Designing an antibody Fv against a Gammaproteobacteria DUF493 domain-containing protein

Target: MEDNETLMTFPCDFSIKAIGKSSDTIETTVLNIIRHHAERAKTSATQASSGGKYTSITVTFQATSQQQLDKIYQQLGQEPDIHYVL

Starting heavy and light chains, each numbered sequentially: VH: EVQLVESGGGLVQPGGSLRLSCAASGFDFSESAMHWVRQAPGKGLEWVASILIVFTVTSYADSVKGRFTISADTSKNTAYLQMNSLRAEDTAVYYCARADSPGGEDDDDDALDYWGQGTLVTVSS VL: DIQMTQSPSSLSASVGDRVTITCRASQSVRSWPFAWYQQKPGKAPKLLIYSASSLQSGVPSRFSGSRSGTDFTLTISSLQPEDFATYYCQQDYLDGLVTFGQGTKVELK

Modelled complex:
């Protein structure tokens, strides 16, 4: 809550959690979108649901501006298999 | 066959609490997202809350945030809505609904494809 | 604040008429999830259209959905007696929020 409503001081360490339908490509799709805007981004966690329907991917990177973050969220939102970006 | 059955509605005074249940069968409950949607008498549909059960991802409408809690018990295939600090404007029929992909494995979009019958909550002195 | 504007709020039509209902979404980061529901008095809503234009199994082909930008349209090509009902659109968002349109009541006239 406060992170979403508080002015951020850049640069800062930032993590995005994306959740979507499992596929052979969802992890690399999420990482590649973020790396397009934050070259040194790294996946810090992945977890498939026990039934295999959903995958959660956490990517950590250095956020350098609000414009960078807005572009990342917008591009993740264009992916139909990504349901949540938290 | 997918079935959703709500229960727990009733008459309660303002400031009171109720717990609604949504008993589910006919699908993999733990891999599902469940929603509560309400409808006040003579009014339209208002989304209330959702849970993606496997990762416990919860979301709430601003009108209920801090007062209502959605949860699920996979051992009972049941979703719950705990409603606290009830107000007259919470009077409604409460539906539970399942979010899933109607087009199958290649369809990434979800929609509320199965709904329960609804349970009435009346908040009145 | 995320808003959907559904129009008209009500309409009167005769059996056989072509009926068009529109929802306009405010700006959204998700570009895809849009659904239409039918509700009759005393009953739960029923899914008609998902993904803006895909017809749910068991729904008659006289129902169709389309999208142009942020404008979404439900069309009933030839209204039948069982189609007098209230119709709702729905949109999902990346933070898990969901919104419904205010509804369109289709009445016999």
């Amino acid at each position: 809550m406060e992170d979403n409503e508080t002015l951020m001081t850049f640069p800062c360490d930032f993590s995005i959690k994306a959740i979507g339908k499992s596929s052979d490509t969802i992890e690399t799709t999420v990482l590649n979108i973020i790396r397009h805007h934050a070259e040194r981004a790294k996946t810090s966690a992945t977890q498939a649901s026990s039934g295999g329907k959903y995958t959660s991917i956490t990517v950590t990177f250095q956020a350098t501006s609000q414009q960078q973050l807005d572009k990342i969220y917008q591009q993740l939102g264009q992916e139909p298999d990504i349901h949540y970006v938290l | 066959e997918v079935q959703l059955v709500e229960s727990g509605g009733g008459l309660v005074q303002p400031g009171g609490s109720l717990r609604l249940s949504c008993a589910a069968s006919g699908f993999d409950f733990s891999e599902s997202a469940m929603h509560w949607v309400r409808q006040a008498p003579g009014k339209g549909l208002e989304w209330v809350a959702s849970i993606l059960i496997v990762f416990t991802v919860t979301s709430y409408a601003d009108s209920v945030k801090g007062r209502f809690t959605i949860s699920a018990d996979t051992s009972k295939n049941t979703a719950y809505l705990q409603m606290n600090s009830l107000r007259a404007e919470d009077t409604a029929v409460y539906y539970c609904a399942r979010a899933d992909s109607p087009g199958g494995e290649d369809d990434d979009d979800d929609a509320l494809d199965y709904w329960g019958q609804g349970t009435l909550v009346t908040v009145s002195s | 604040d995320i808003q959907m504007t559904q129009s008209p709020s009500s309409l009167s039509a005769s059996v056989g008429d072509r009926v068009t209902i529109t929802c306009r979404a405010s700006q959204s980061v998700r570009s895809w999830p849009f659904a239409w529901y039918q509700q009759k008095p005393g009953k739960a809503p029923k899914l008609l259209i998902y993904s803006a234009s895909s017809l749910q199994s068991g729904v008659p082909s006289r129902f169709s959905g389309s999208r142009s930008g942020t404008d979404f349209t439900l069309t009933i090509s030839s209204l039948q007696p069982e189609d007098f009902a209230t119709y709702y659109c729905q949109q999902d968002y990346l933070d898990g929020l969901v919104t419904f349109g205010q509804g369109t009541k289709v009445e016999l006239k």

All structures and outcomes here are computed predictions of the interface, not measurements.

1. What follows from heavy F to M at position 55, light V to N at 29 and light W to S at 32? F55 packs against target I19, Q47, S49 and Y54 to S56, V29 grazes G77 and Q78, and W32 rests on G77 and P80. Result: The variant ranks lower. N29's backbone hydrogen-bonds to target Q78, but M55 keeps only I19 and S32 loses contact. Reduced aromatic packing may be the cost.

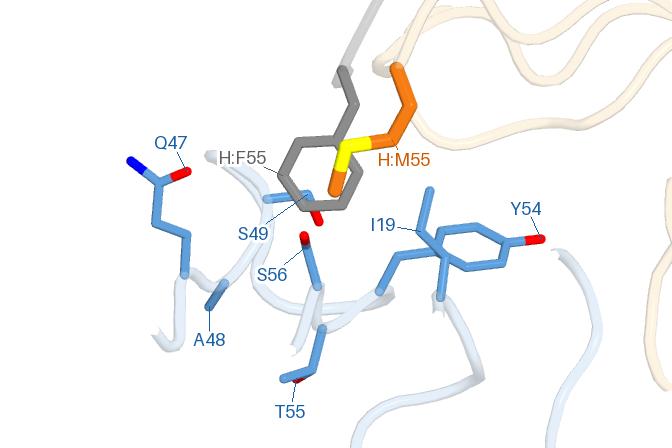
Heavy F to M at 55 beside target I19, Q47 and Y54, with the old side chain gray, the new orange and the target blue. The close-ups each come from a single predicted structure, whose polar contacts are dashed; some don't hold up in repeat predictions, and the text doesn't count them.

2. How do heavy D to W at position 110, light L to R at 94 and light G to E at 96 fare? D110 salt-bridges target K21 and touches H83, L94 packs against G77 and V85, pairing backbones with V85, and G96 brushes Y84. Result: Together they are predicted to be very harmful. Only R94 still touches the target, at G77. Losing the salt bridge and backbone pairing probably matters.

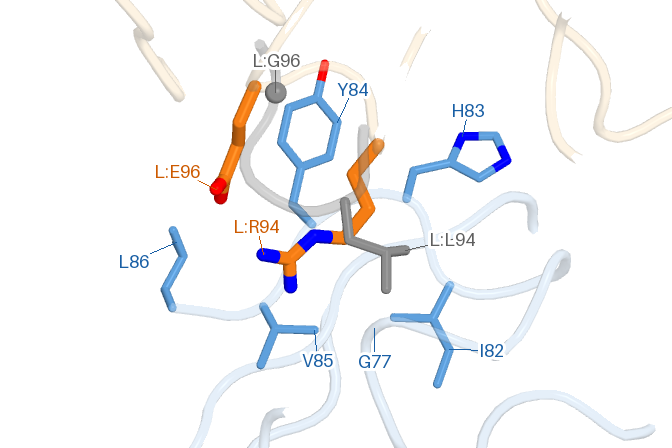
Light L to R at 94 and G to E at 96 near target G77 and V85, with the old binder overlaid on the new pose.

3. What does heavy L to F at position 52 do? L52 lies against target Y54 and Y84. Result: It is predicted to be deleterious. F52 also reaches target I19, but heavy E31 and S101 lose hydrogen bonds to K53's backbone and K21, suggesting that the ring disturbs the surrounding fit.

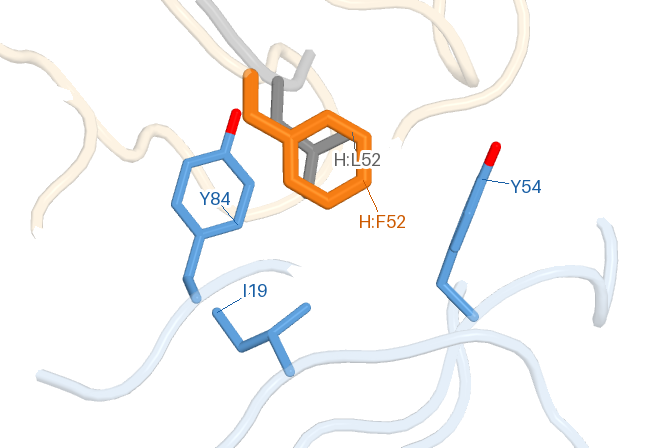
Heavy L to F at 52 with target I19, Y54 and Y84.

4. Does heavy D to E at position 108 matter? D108 touches target P80 and D81, and its backbone hydrogen-bonds to H83. Result: The mutation is predicted to be neutral. E108 retains only the backbone bond, so the packing seems dispensable.

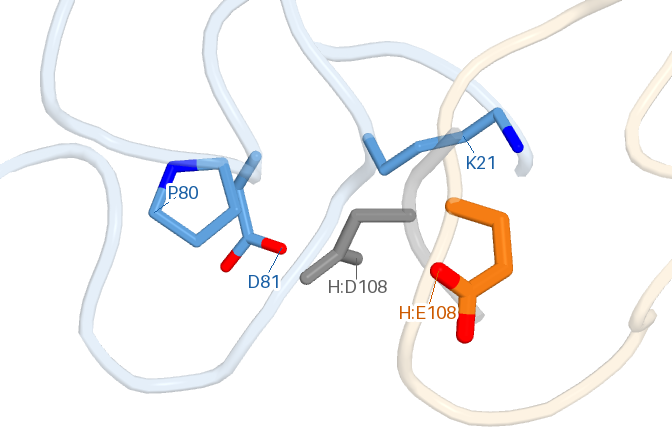
Heavy D to E at 108 with target K21, P80 and D81.

5. What about heavy L to M at position 52, heavy D to Y at 110 and light S to Y at 31? L52 meets target Y54 and Y84, D110 meets K21 and H83, and S31 has no stable contact. Result: This combination ranks lower. M52 adds target I19, Y110 hydrogen-bonds to the I82 and H83 backbone, and Y31 skims G77 and Q78. These gains may not repay the lost K21 salt bridge.

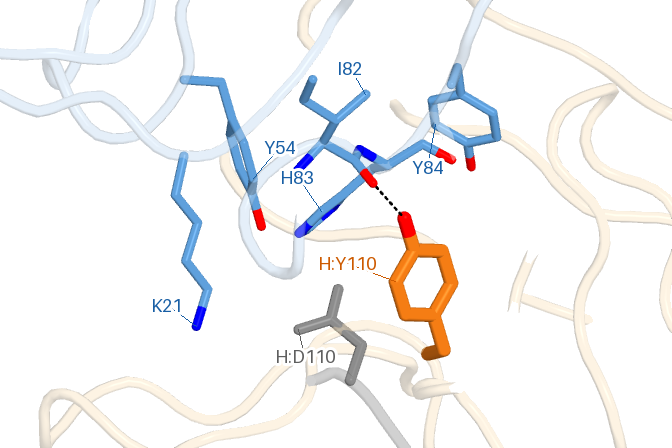
Heavy D to Y at 110 with target K21, I82 and H83.

6. How does heavy V to P at position 54 compare? V54 rests on target S49. Result: The variant ranks higher and becomes the best design so far. P54 keeps that contact, while heavy E31 gains a hydrogen bond to target S50 and heavy F55 reaches A48. Proline restricts the backbone and may hold the loop in a suitable shape.

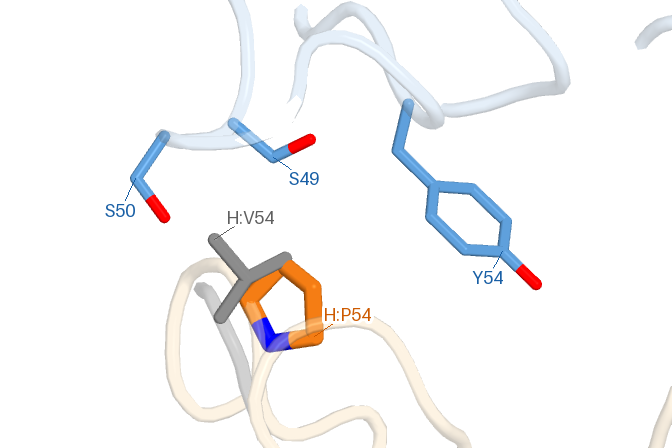
Heavy V to P at 54 with target S49, S50 and Y54.

7. What happens with heavy S to E at position 101, heavy D to W at 108 and light L to F at 94? S101 hydrogen-bonds to target K21, D108 contacts P80, D81 and H83, and L94 meets G77 and V85. Result: The variant ranks far lower. F94 preserves leucine's contacts, whereas E101 and W108 make none reliably. That points toward the heavy mutations, though neither is isolated.

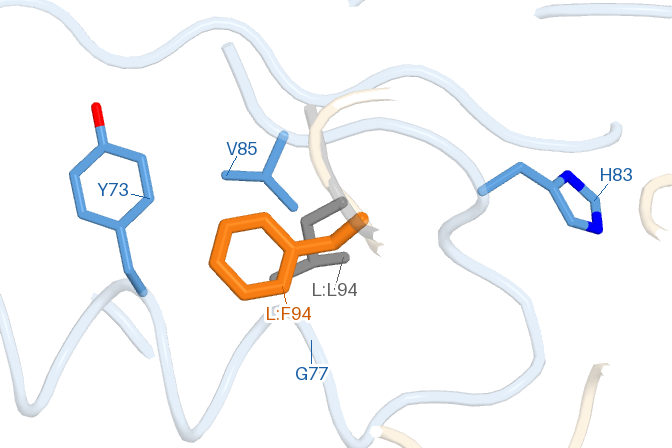
Light L to F at 94 with target G77, H83 and V85.

8. Does light P to R at position 33 make a difference? P33 has no consistent target contact. Result: It is predicted to be harmless, with no clear gain, and is not kept. R33 packs against and hydrogen-bonds to target H83, so added contact need not improve a design.

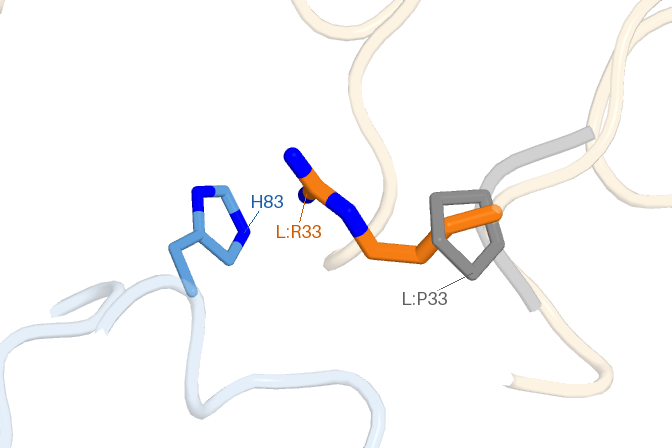
Light P to R at 33 with target H83.

9. Where do heavy F to M at position 55, heavy D to N at 108 and light G to S at 96 lead? F55 covers target I19, Q47 to S49 and Y54 to S56, D108 touches P80, H83 and the like-charged D81, and G96 grazes Y84. Result: The set is predicted to be strongly deleterious. N108 hydrogen-bonds to target D81, but M55 misses Q47 and A48, S96 disengages, and light L94 loses its backbone pairing with V85. These losses plausibly outweigh the relieved repulsion.

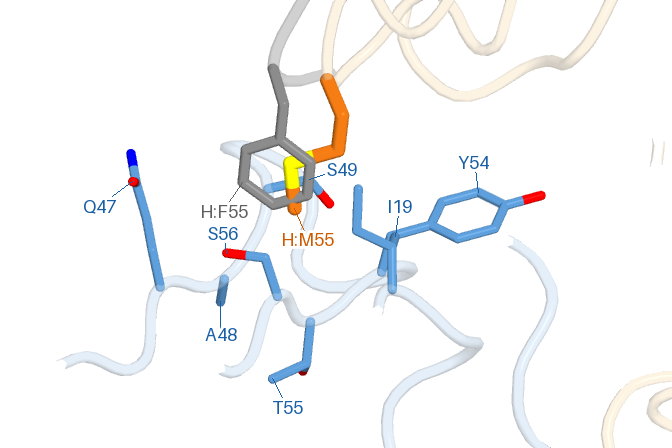
Heavy F to M at 55 with target I19, Q47, A48 and Y54.

10. What comes of heavy E to Q at position 31? E31 hydrogen-bonds to target S49, S50 and the backbone of G51 and K53. Result: This mutation is predicted to be harmful. Q31 keeps most of these partners but loses K53. A charged carboxylate probably suits this loop's hydrogen-bond donors and lysine better than an amide does.

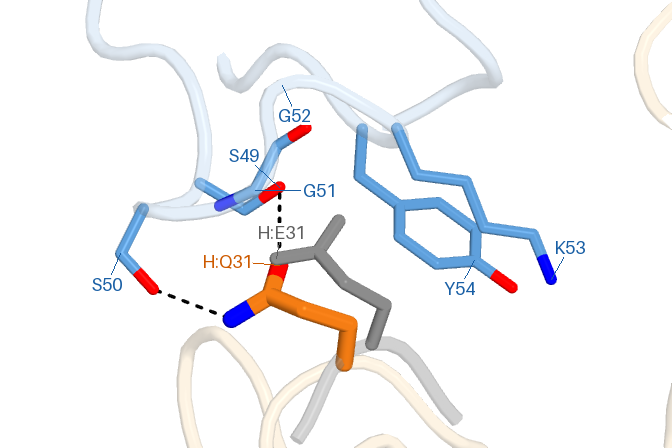
Heavy E to Q at 31 with target S49 to Y54.

11. How does light D to E at position 92 fare? D92 makes no lasting target contact. Result: The variant ranks lower. E92 only brushes target H83 and Y84, and the contacts do not explain the drop.

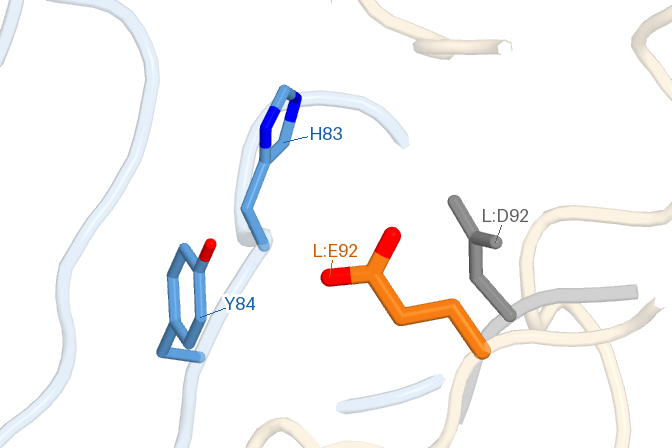
Light D to E at 92 with target H83 and Y84.

12. And light Y to T at position 93? Y93 just grazes target H83. Result: The prediction is that it is deleterious. T93 loses that touch, which hardly explains the outcome; the ring might help support its own loop.

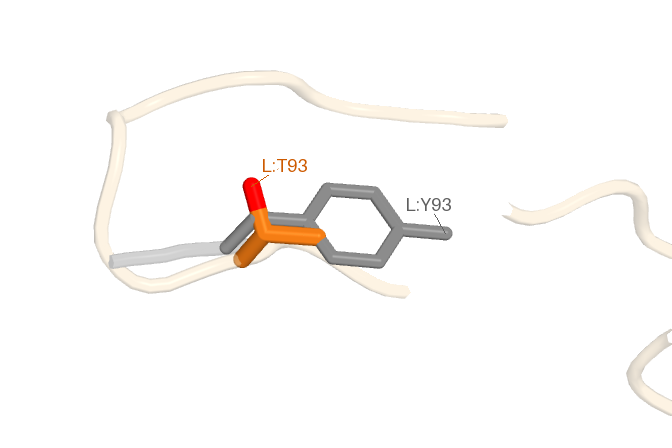
Light Y to T at 93, with no target residue near enough to draw.

13. What does light L to V at position 94 change? L94 packs against target G77 and V85 and pairs backbones with V85. Result: It ranks lower. V94 has the same partners, so the reason is unclear, though the shorter side chain may fit less snugly.

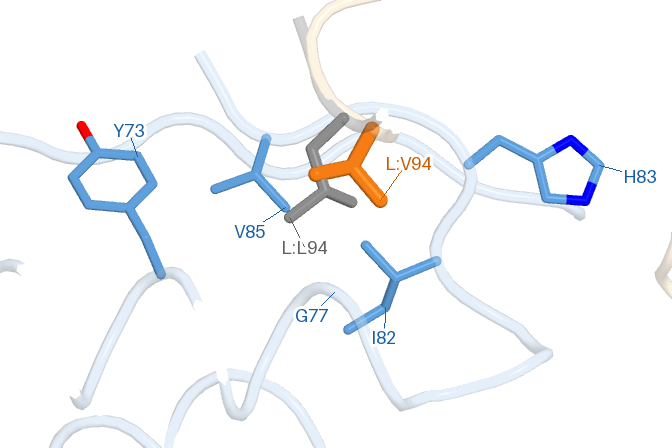
Light L to V at 94 with target G77, H83 and V85.

14. What follows from heavy F to V at position 55, heavy D to G at 108 and light R to I at 30? F55 covers the patch around target I19 and Y54, D108 meets P80, D81 and H83, and R30 hydrogen-bonds to the I82 and H83 backbone. Result: The variant ranks far lower. No reliable binding arrangement emerges, so its contacts cannot be read or any single mutation blamed.

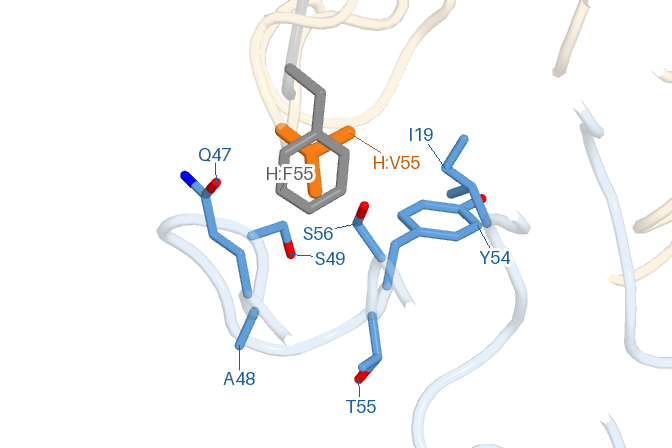
Heavy F to V at 55 with target I19, Q47 and Y54.

15. How does heavy F to W at position 55 compare? F55 spans target I19, Q47 to S49 and Y54 to S56. Result: A large harmful effect is predicted. W55 hydrogen-bonds to the target Q47 backbone but loses A48 and T55. The binder shifts and heavy E31 releases target K53, suggesting that the larger ring does not fit.

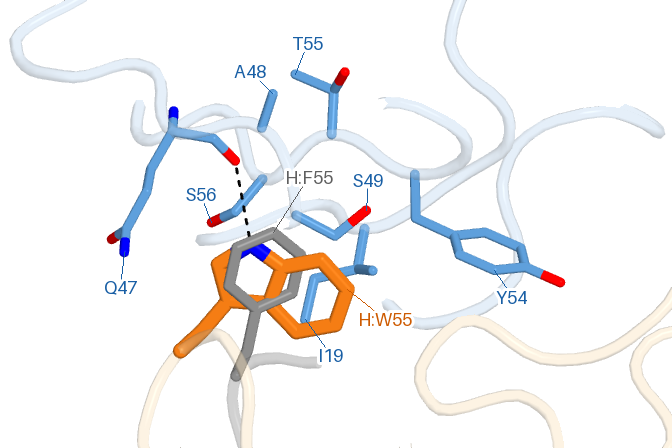
Heavy F to W at 55 with target I19, Q47, A48 and T55.

16. What happens with light S to L at position 31, D to E at 92 and D to N at 95? None of these residues steadily touches the target. Result: The trio is predicted to be beneficial and is kept. N95 pairs backbones with target H83, packs against Y84 and hydrogen-bonds to V85's backbone. Light V29 and R30 engage target Q78, while heavy D108 lets go. Since L31 and E92 make no stable contact, and E92 alone ranks lower, N95 is a plausible contributor, but it is not tested separately.

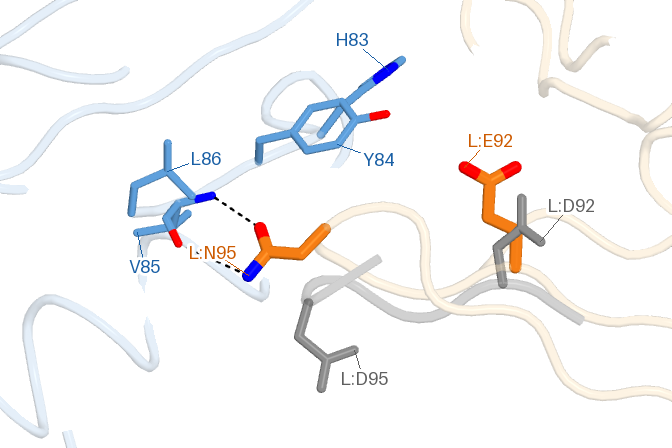
Light D to N at 95 and D to E at 92 near target H83 to L86, with the old binder overlaid on the new pose.

The best design overall carries heavy P54 and light L31, E92 and N95. It ranks far higher than the start, with a confidently predicted interface.

Final sequences: VH: EVQLVESGGGLVQPGGSLRLSCAASGFDFSESAMHWVRQAPGKGLEWVASILIPFTVTSYADSVKGRFTISADTSKNTAYLQMNSLRAEDTAVYYCARADSPGGEDDDDDALDYWGQGTLVTVSS VL: DIQMTQSPSSLSASVGDRVTITCRASQSVRLWPFAWYQQKPGKAPKLLIYSASSLQSGVPSRFSGSRSGTDFTLTISSLQPEDFATYYCQQEYLNGLVTFGQGTKVELK

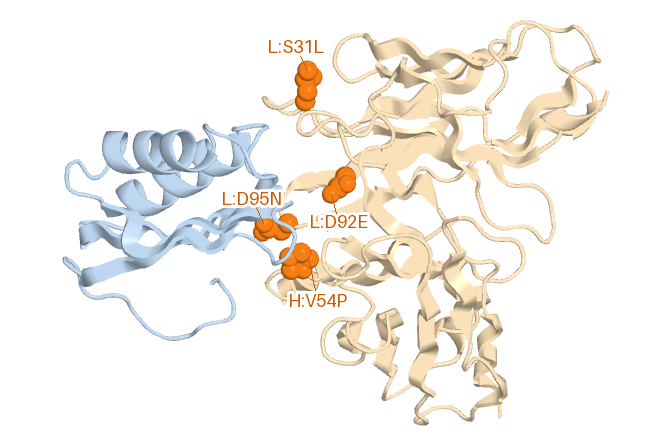
The final complex, with the target pale blue, the binder pale orange and mutated side chains as orange spheres.

For the target's strand surface around I19, Y54 and Y84, the predictions favor closely sized hydrophobic residues: heavy F55 and L52, alongside V57, with P54 against target S49. The target loop from S49 to K53 suits an acid at heavy 31. Heavy D100 and D110 form salt bridges with target K53 and K21, and heavy S101 hydrogen-bonds to K21, though none is tested alone.

Along target G77 to V85, the predictions favor light L94 for packing, with light R30 and N95 hydrogen-bonding to the target backbone. They argue against enlarging heavy 52 or 55, neutralizing heavy E31, or shrinking light Y93 or L94. Every combination that removes heavy F55's ring or heavy D110's charge also ranks lower.